User: One arginine on my target, a DinB-like domain-containing protein from Bacteroidota, is cradled by a loop of an 86-residue minibinder. How does the rest of the interface fit around it?

Target: MQRLDQSEQYTLAVADAMPEKEYGFRPTGEVWSFGELMHHIAYGIRWWEANYIRKTETPWDPPPAKKGKKALMEELRKAYADLRQTAGSAKAEAGFHSTLDHVTHHRGQATVQLRLKGIVPPEYMY

Starting binder: SPYENIPANFTPGEIGEVFHAAALDVDNPAKREVYAAVFRRFRESAPGYSPEKLAEIRRLMRAVVARFPERARAAARLYGLEEFTQ

Advisor: That is the target's Arg115, beside the binder's N-terminal loop. Binder helix 1 runs along target residues Thr104 to Val112, helix 2 covers Pro27, Val112 and Leu116, and helix 3 reaches Asp101 and Tyr126. All structures and binding effects here are computed, not measured.

User: In round 1, binder Pro7 rests against the target's Arg115, Gly118 and Val120, and its backbone hydrogen-bonds to Arg115. Should P7A be avoided?

Advisor: Yes, predicted binding drops. No reliable pose emerges, but proline's ring may be needed to shape the loop and cover this patch.

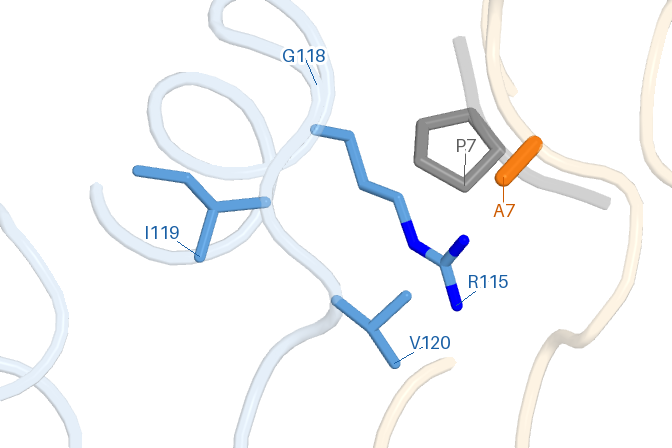
P7A, with the old side chain gray, the new one orange, and target residues Arg115, Gly118 and Val120 blue. These views use one predicted model apiece and draw its polar contacts as dashes; only those that persist from model to model count as bonds in the text.

User: Round 2 is I6Q, where binder Ile6 touches the target's Arg115 and Leu116. What outcome would you anticipate?

Advisor: A decline in predicted binding. The binder's placement becomes uncertain; polar glutamine probably suits these side chains' nonpolar portions less well.

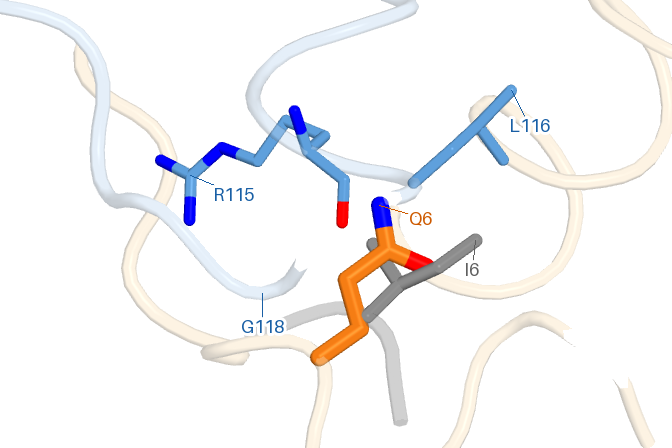
I6Q beside target Arg115, Leu116 and Gly118.

User: Binder Leu24, in helix 1, leans on target His105. What happens with L24I in round 3?

Advisor: Predicted binding is roughly unchanged, so the starting design remains the current lead. Isoleucine still meets His105, apparently offering a similar nonpolar surface.

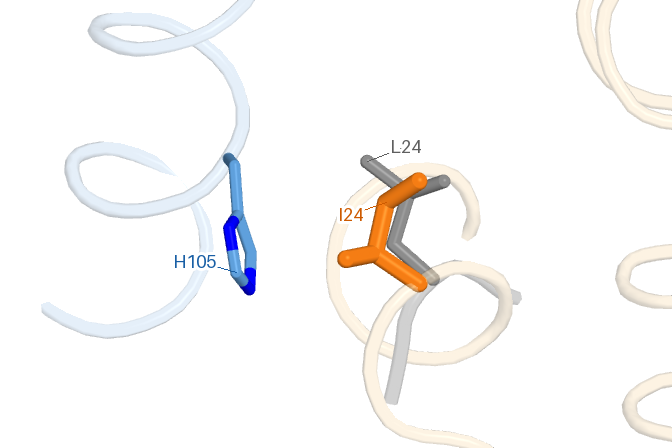
L24I beside target His105.

User: Binder Leu60, in helix 3, contacts target Tyr126. Give a verdict on round 4, L60V: tighter, looser or the same?

Advisor: About the same, as modelled, and it is not kept. Valine still reaches Tyr126. Binder Glu56 lets go of that tyrosine, but new helix 1 contacts with target Tyr10 and Asp101 may compensate.

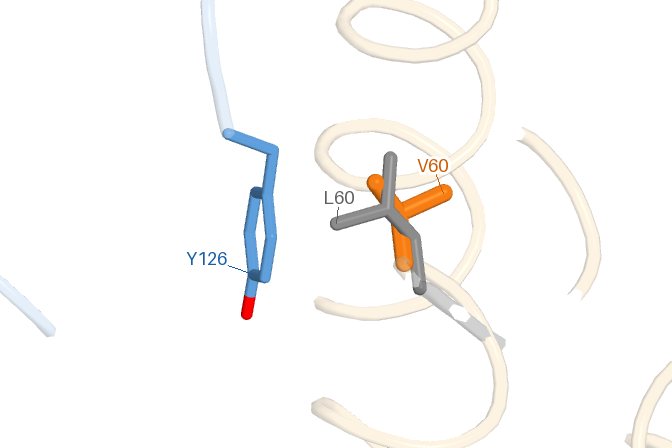
L60V beside target Tyr126.

User: Phe10, in the binder's loop, lies against target Arg115. In round 5, does F10Q reduce affinity?

Advisor: Yes, it reduces predicted affinity, leaving no dependable pose. An aromatic ring offers arginine a broad, flat face that glutamine probably cannot replace.

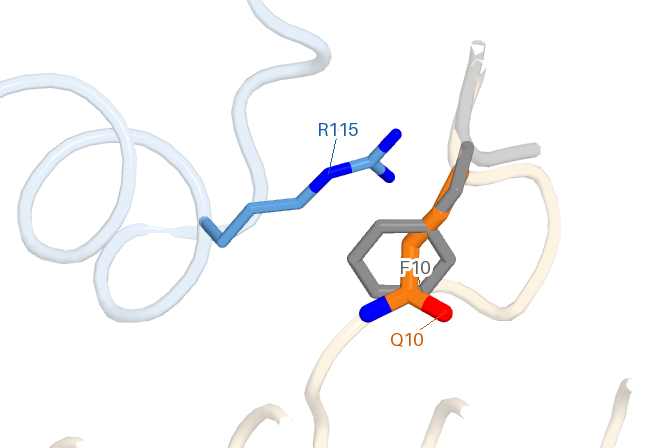
F10Q beside target Arg115.

User: Round 6 pairs P7T, at the loop proline by target Arg115, with E17T. Binder Glu17, in helix 1, salt-bridges target Arg107, hydrogen-bonds to Tyr124 and touches Thr104. Should the pair be avoided?

Advisor: Yes, predicted binding falls sharply, with no trustworthy pose. Losing the ring and losing the charge could both hurt, but their shares cannot be separated.

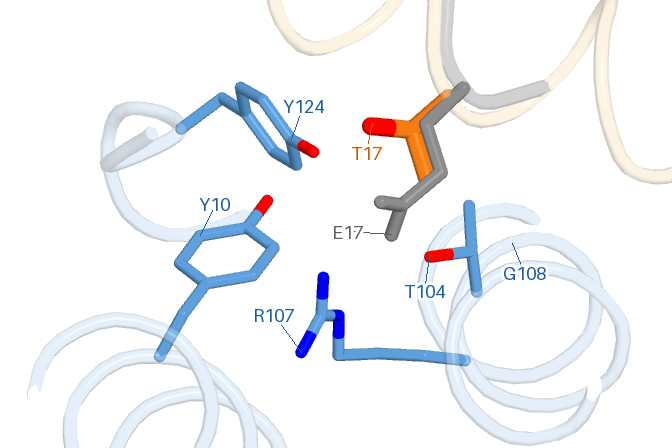
E17T among target Thr104, Arg107 and Tyr124.

User: Binder Asp25, in helix 1, hydrogen-bonds to target His105. What do you expect from D25Q in round 7?

Advisor: Weaker computed binding. Glutamine keeps that bond, while binder Glu56 loses target Tyr126. The local contacts don't explain the decline, though aspartate's charge or shorter reach may matter.

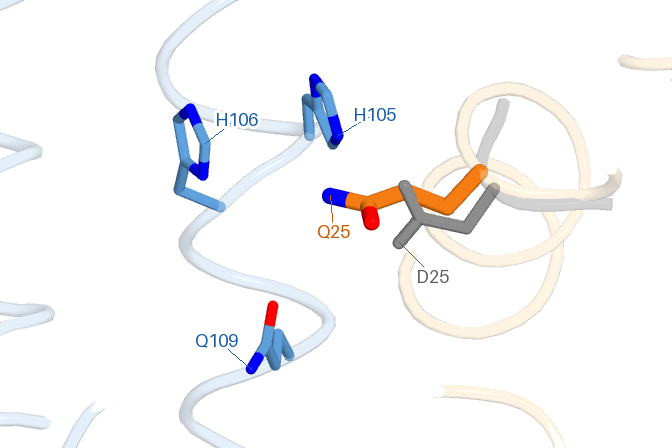
D25Q near target His105, His106 and Gln109.

User: What happens in round 8 with E17W, replacing the binder's salt-bridge partner for target Arg107?

Advisor: Binding is predicted to weaken, and the binder cannot be placed with confidence. Bulky, neutral tryptophan cannot form that salt bridge, a likely cost.

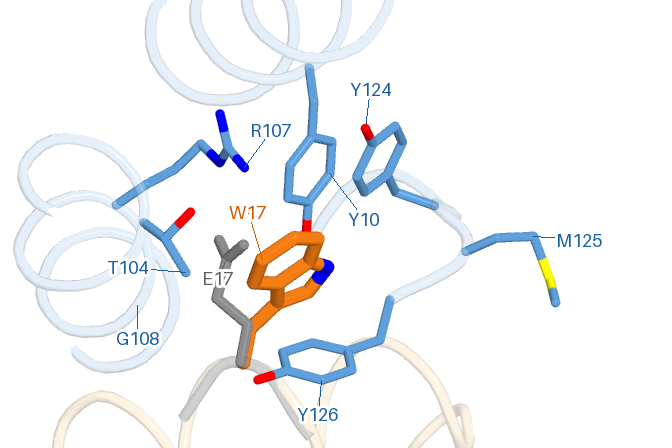
E17W among target Thr104, Arg107 and Tyr124.

User: Binder Lys31, in helix 2, only grazes target Val31, His105 and Gln109. Your verdict on K31Y in round 9?

Advisor: Tighter, by prediction, making this the current lead. Tyrosine settles against target Val31 and Gln109, and binder Asp25 gains a hydrogen bond to Gln109. The ring probably fills space that flexible lysine leaves open.

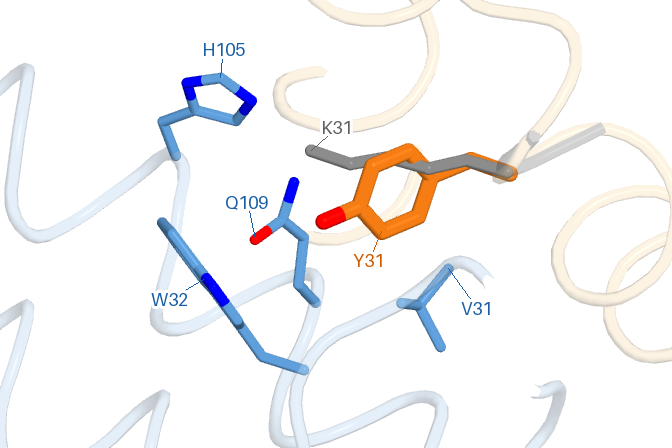
K31Y among target Val31, Trp32, His105 and Gln109.

User: Round 10 combines N5H and A21S. Binder Asn5, in the loop, brushes target Arg115 and Gly118; Ala21, in helix 1, sits against target His105 and Gly108. Does the pair reduce affinity?

Advisor: No, it raises predicted affinity, and both mutations join the current lead. Ser21 keeps alanine's contacts and hydrogen-bonds to the His105 backbone, while His5 only skims Gly118. Binder Tyr3 now meets target Pro27, and binder Glu4 gains a backbone hydrogen bond with target Leu116 and contact with Lys117. The gain could come from serine's bond, this N-terminal grip, or both.

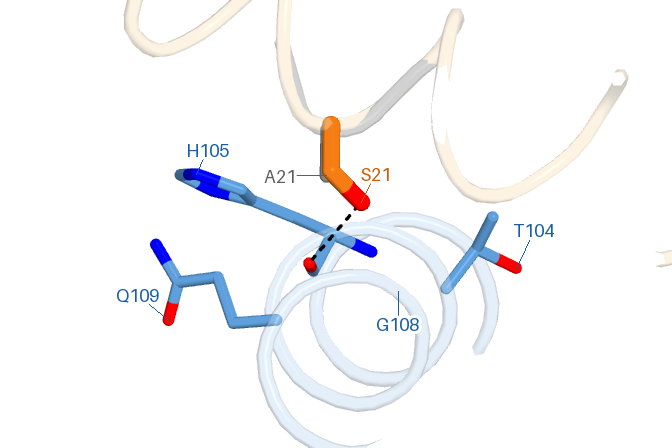
A21S near target Thr104, His105, Gly108 and Gln109.

User: Binder Val34, in helix 2, nestles among target Pro27, Val112 and Leu116. Should round 11's V34I be avoided?

Advisor: Yes, modelled binding drops. Isoleucine keeps Pro27 but trades Val112 and Leu116 for target Thr28 and Val31, and the new Tyr3 and Glu4 contacts vanish. The pocket seems too snug for an extra carbon.

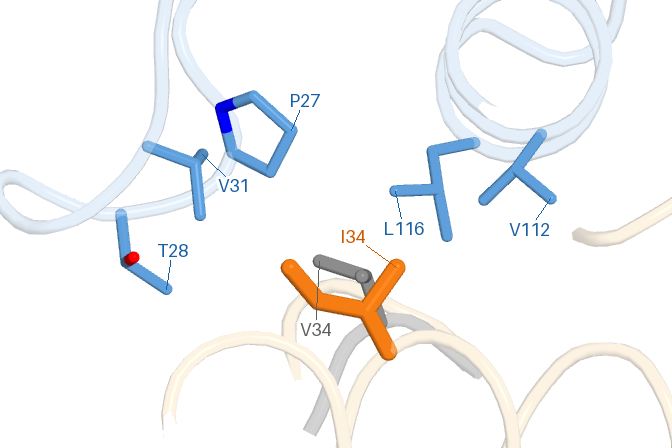
V34I among target Pro27, Thr28, Val31, Val112 and Leu116.

User: Binder Pro2 lightly touches target Phe25, Pro27, Leu116 and Lys117. What would you anticipate from P2L in round 12?

Advisor: A large predicted decline. Leucine merely grazes Leu116, and the N-terminal grip through Tyr3 and Glu4 slips. Proline probably positions its neighbours despite making little contact itself.

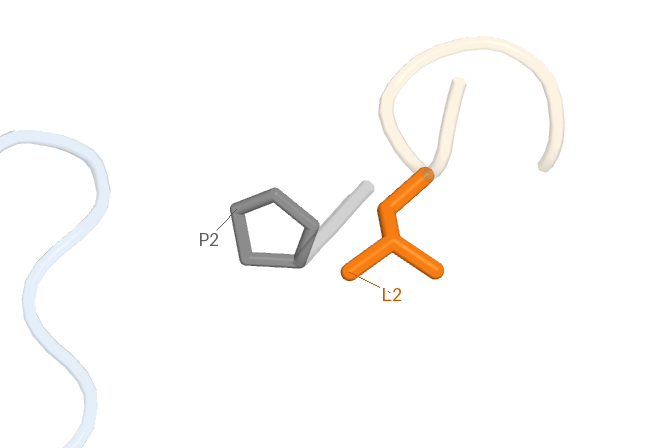
P2L, with the old binder overlaid on the new pose and no target residue near enough to draw.

User: Round 13 applies P7A to the current lead, where Pro7 covers target Gly118 and Val120 and bonds to Arg115. What happens?

Advisor: Predicted binding gets weaker. Alanine retains the backbone bond but loses Gly118 and Val120, and binder Tyr3 leaves target Pro27. This suggests the ring itself contributes.

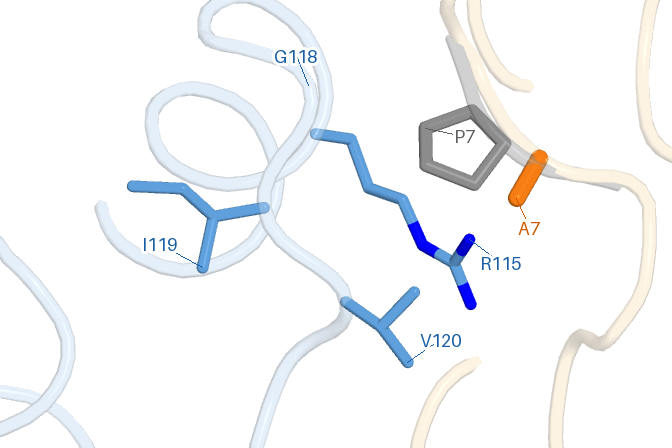
P7A near target Arg115, Gly118 and Val120.

User: Binder Asn9, in the loop, hydrogen-bonds through its backbone to target Arg115. Is round 14's N9S tighter, looser or the same?

Advisor: Much the same in the prediction, so Asn9 stays. Serine makes the same backbone bond, which probably depends little on either side chain.

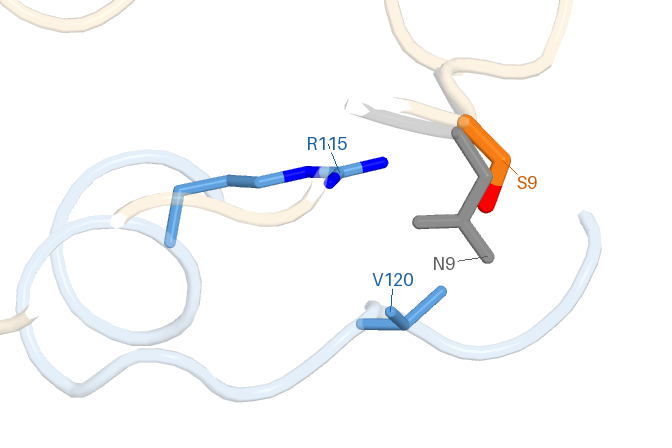
N9S near target Arg115 and Val120.

User: Round 15 combines E4L and S21A. Binder Glu4 salt-bridges target Lys117 and bonds to the Leu116 backbone; binder Ser21 bonds to the backbone of target His105. Does this reduce affinity?

Advisor: Yes, computed affinity falls. Leu4 makes no lasting contact, and Ala21 stays against His105 and Gly108 without the hydrogen bond. Either polar loss could be responsible.

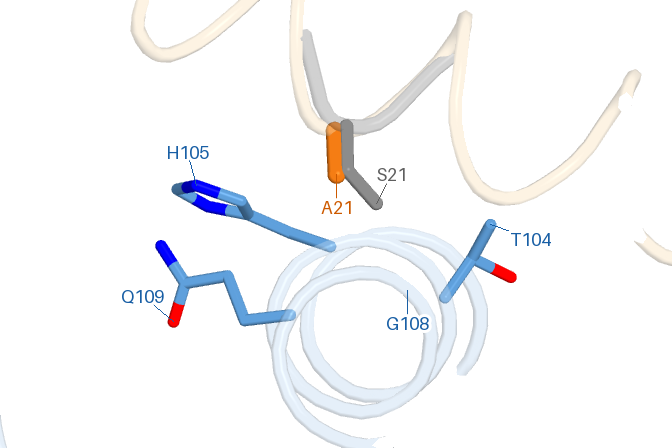
S21A near target Thr104, His105, Gly108 and Gln109.

User: Round 16 is F10K, replacing the binder's aromatic ring on target Arg115. Should it be avoided?

Advisor: Yes, predicted binding drops steeply. Lysine contacts target Val120 instead, and the N-terminal grip is lost. As with glutamine, the missing ring probably matters, and a positive charge near arginine may add repulsion.

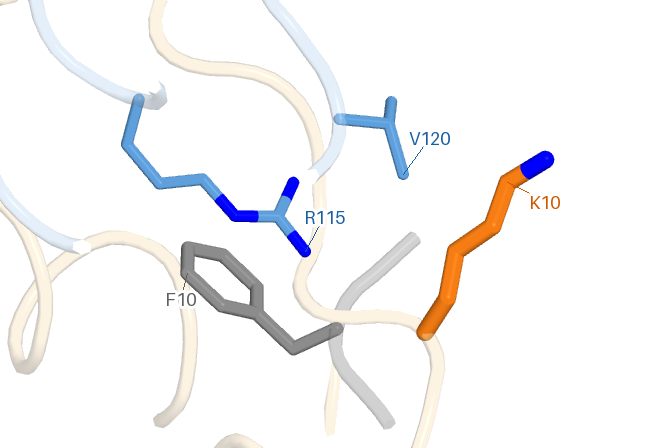
F10K near target Arg115 and Val120.

User: Round 17 brings E14L and D25S to helix 1. Binder Glu14 salt-bridges target Arg115 and touches Pro121; binder Asp25 hydrogen-bonds to target His105 and Gln109. What do you expect?

Advisor: A large decline in modelled binding. Leu14 touches target Pro121 and Tyr124 but has no salt bridge, and Ser25 scarcely reaches its partners. Binder Ser21 gains hydrogen bonds, yet the N-terminal grip goes. The lost polar pairings probably outweigh the gains, though neither mutation is isolated.

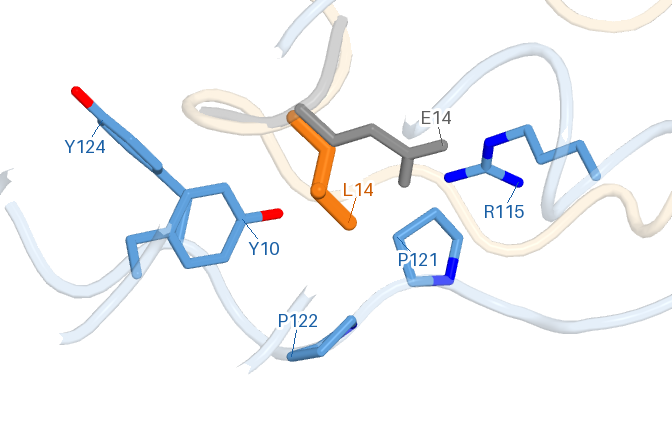
E14L among target Arg115, Pro121 and Tyr124.

User: Binder Ile6 lies along target Arg115. What happens with I6E in round 18?

Advisor: Predicted binding gets much weaker. Glutamate finds no stable contact, despite the nearby arginine, and the N-terminal grip releases. Together with I6Q, this suggests the position needs nonpolar bulk.

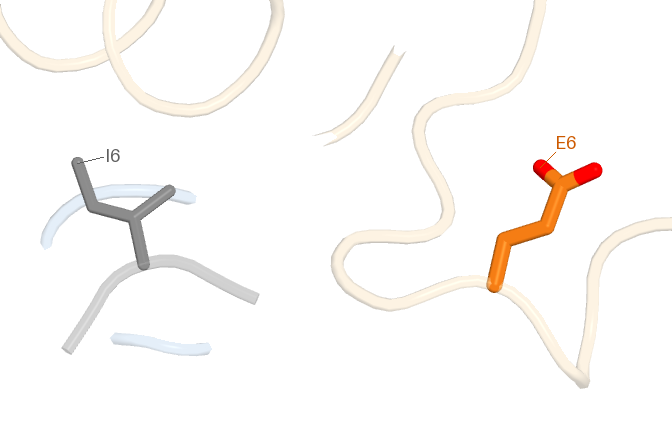
I6E, with the old binder overlaid on the new pose and no target residue near enough to draw.

User: Binder Thr11, in the loop before helix 1, has only marginal contact with target Arg115 and Tyr124. Your verdict on T11G in round 19?

Advisor: Tighter, as computed, so it becomes the current lead. Glycine only brushes Arg115, and the contacts don't explain the gain. Its backbone freedom might ease the turn into the helix.

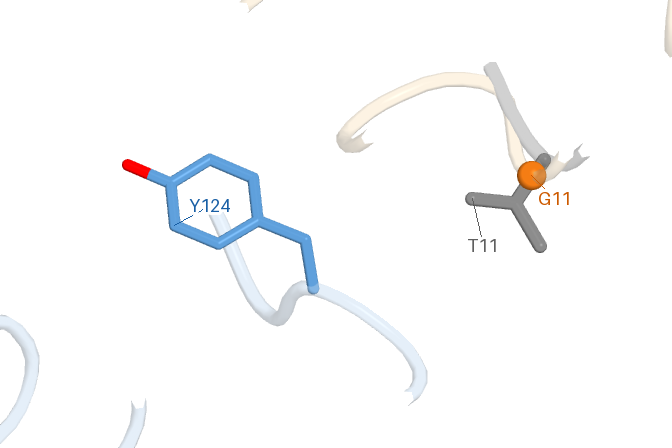
T11G near target Tyr124.

User: Which design is best overall?

Advisor: The one carrying N5H, T11G, A21S and K31Y. It is predicted to bind far better than the start, with a confidently modelled interface.

Final binder: SPYEHIPANFGPGEIGEVFHSAALDVDNPAYREVYAAVFRRFRESAPGYSPEKLAEIRRLMRAVVARFPERARAAARLYGLEEFTQ

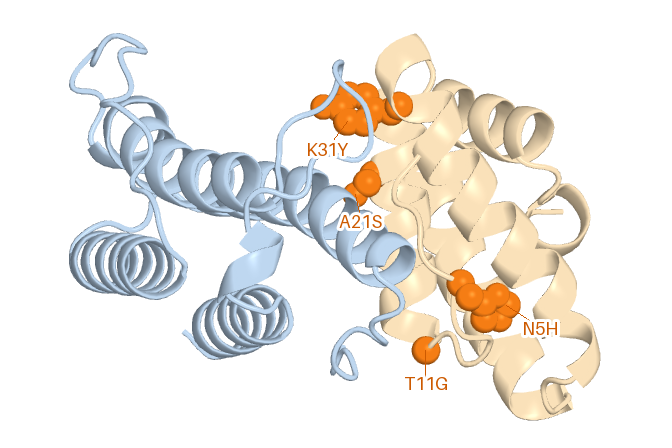
The final complex, with the target pale blue, the binder pale orange, and side chains that differ from the start as orange spheres.

User: What does this target want from a binder?

Advisor: The predictions favor a well-shaped loop around target Arg115, with nonpolar Ile6, the ring of Pro7 and aromatic Phe10, backed by acidic Glu14. Binder Pro2, Tyr3 and Glu4 extend that hold across target Phe25, Pro27, Leu116 and Lys117, and glycine is preferred to threonine at binder position 11.

In helix 1, they favor acidic Glu17 facing target Arg107 and Asp25 facing target His105 and Gln109. Small, hydrogen-bonding Ser21 fits too, though its effect is never isolated. In helix 2, they favor aromatic Tyr31 against target Val31 and Gln109, and compact Val34 against target Val112 and Leu116. Binder positions 9, 24 and 60 tolerate conservative swaps without predicted benefit.

They argue against replacing the prolines at binder positions 2 and 7, putting polar or charged side chains at 6 or 10, enlarging 34, or giving up the interface's acidic residues.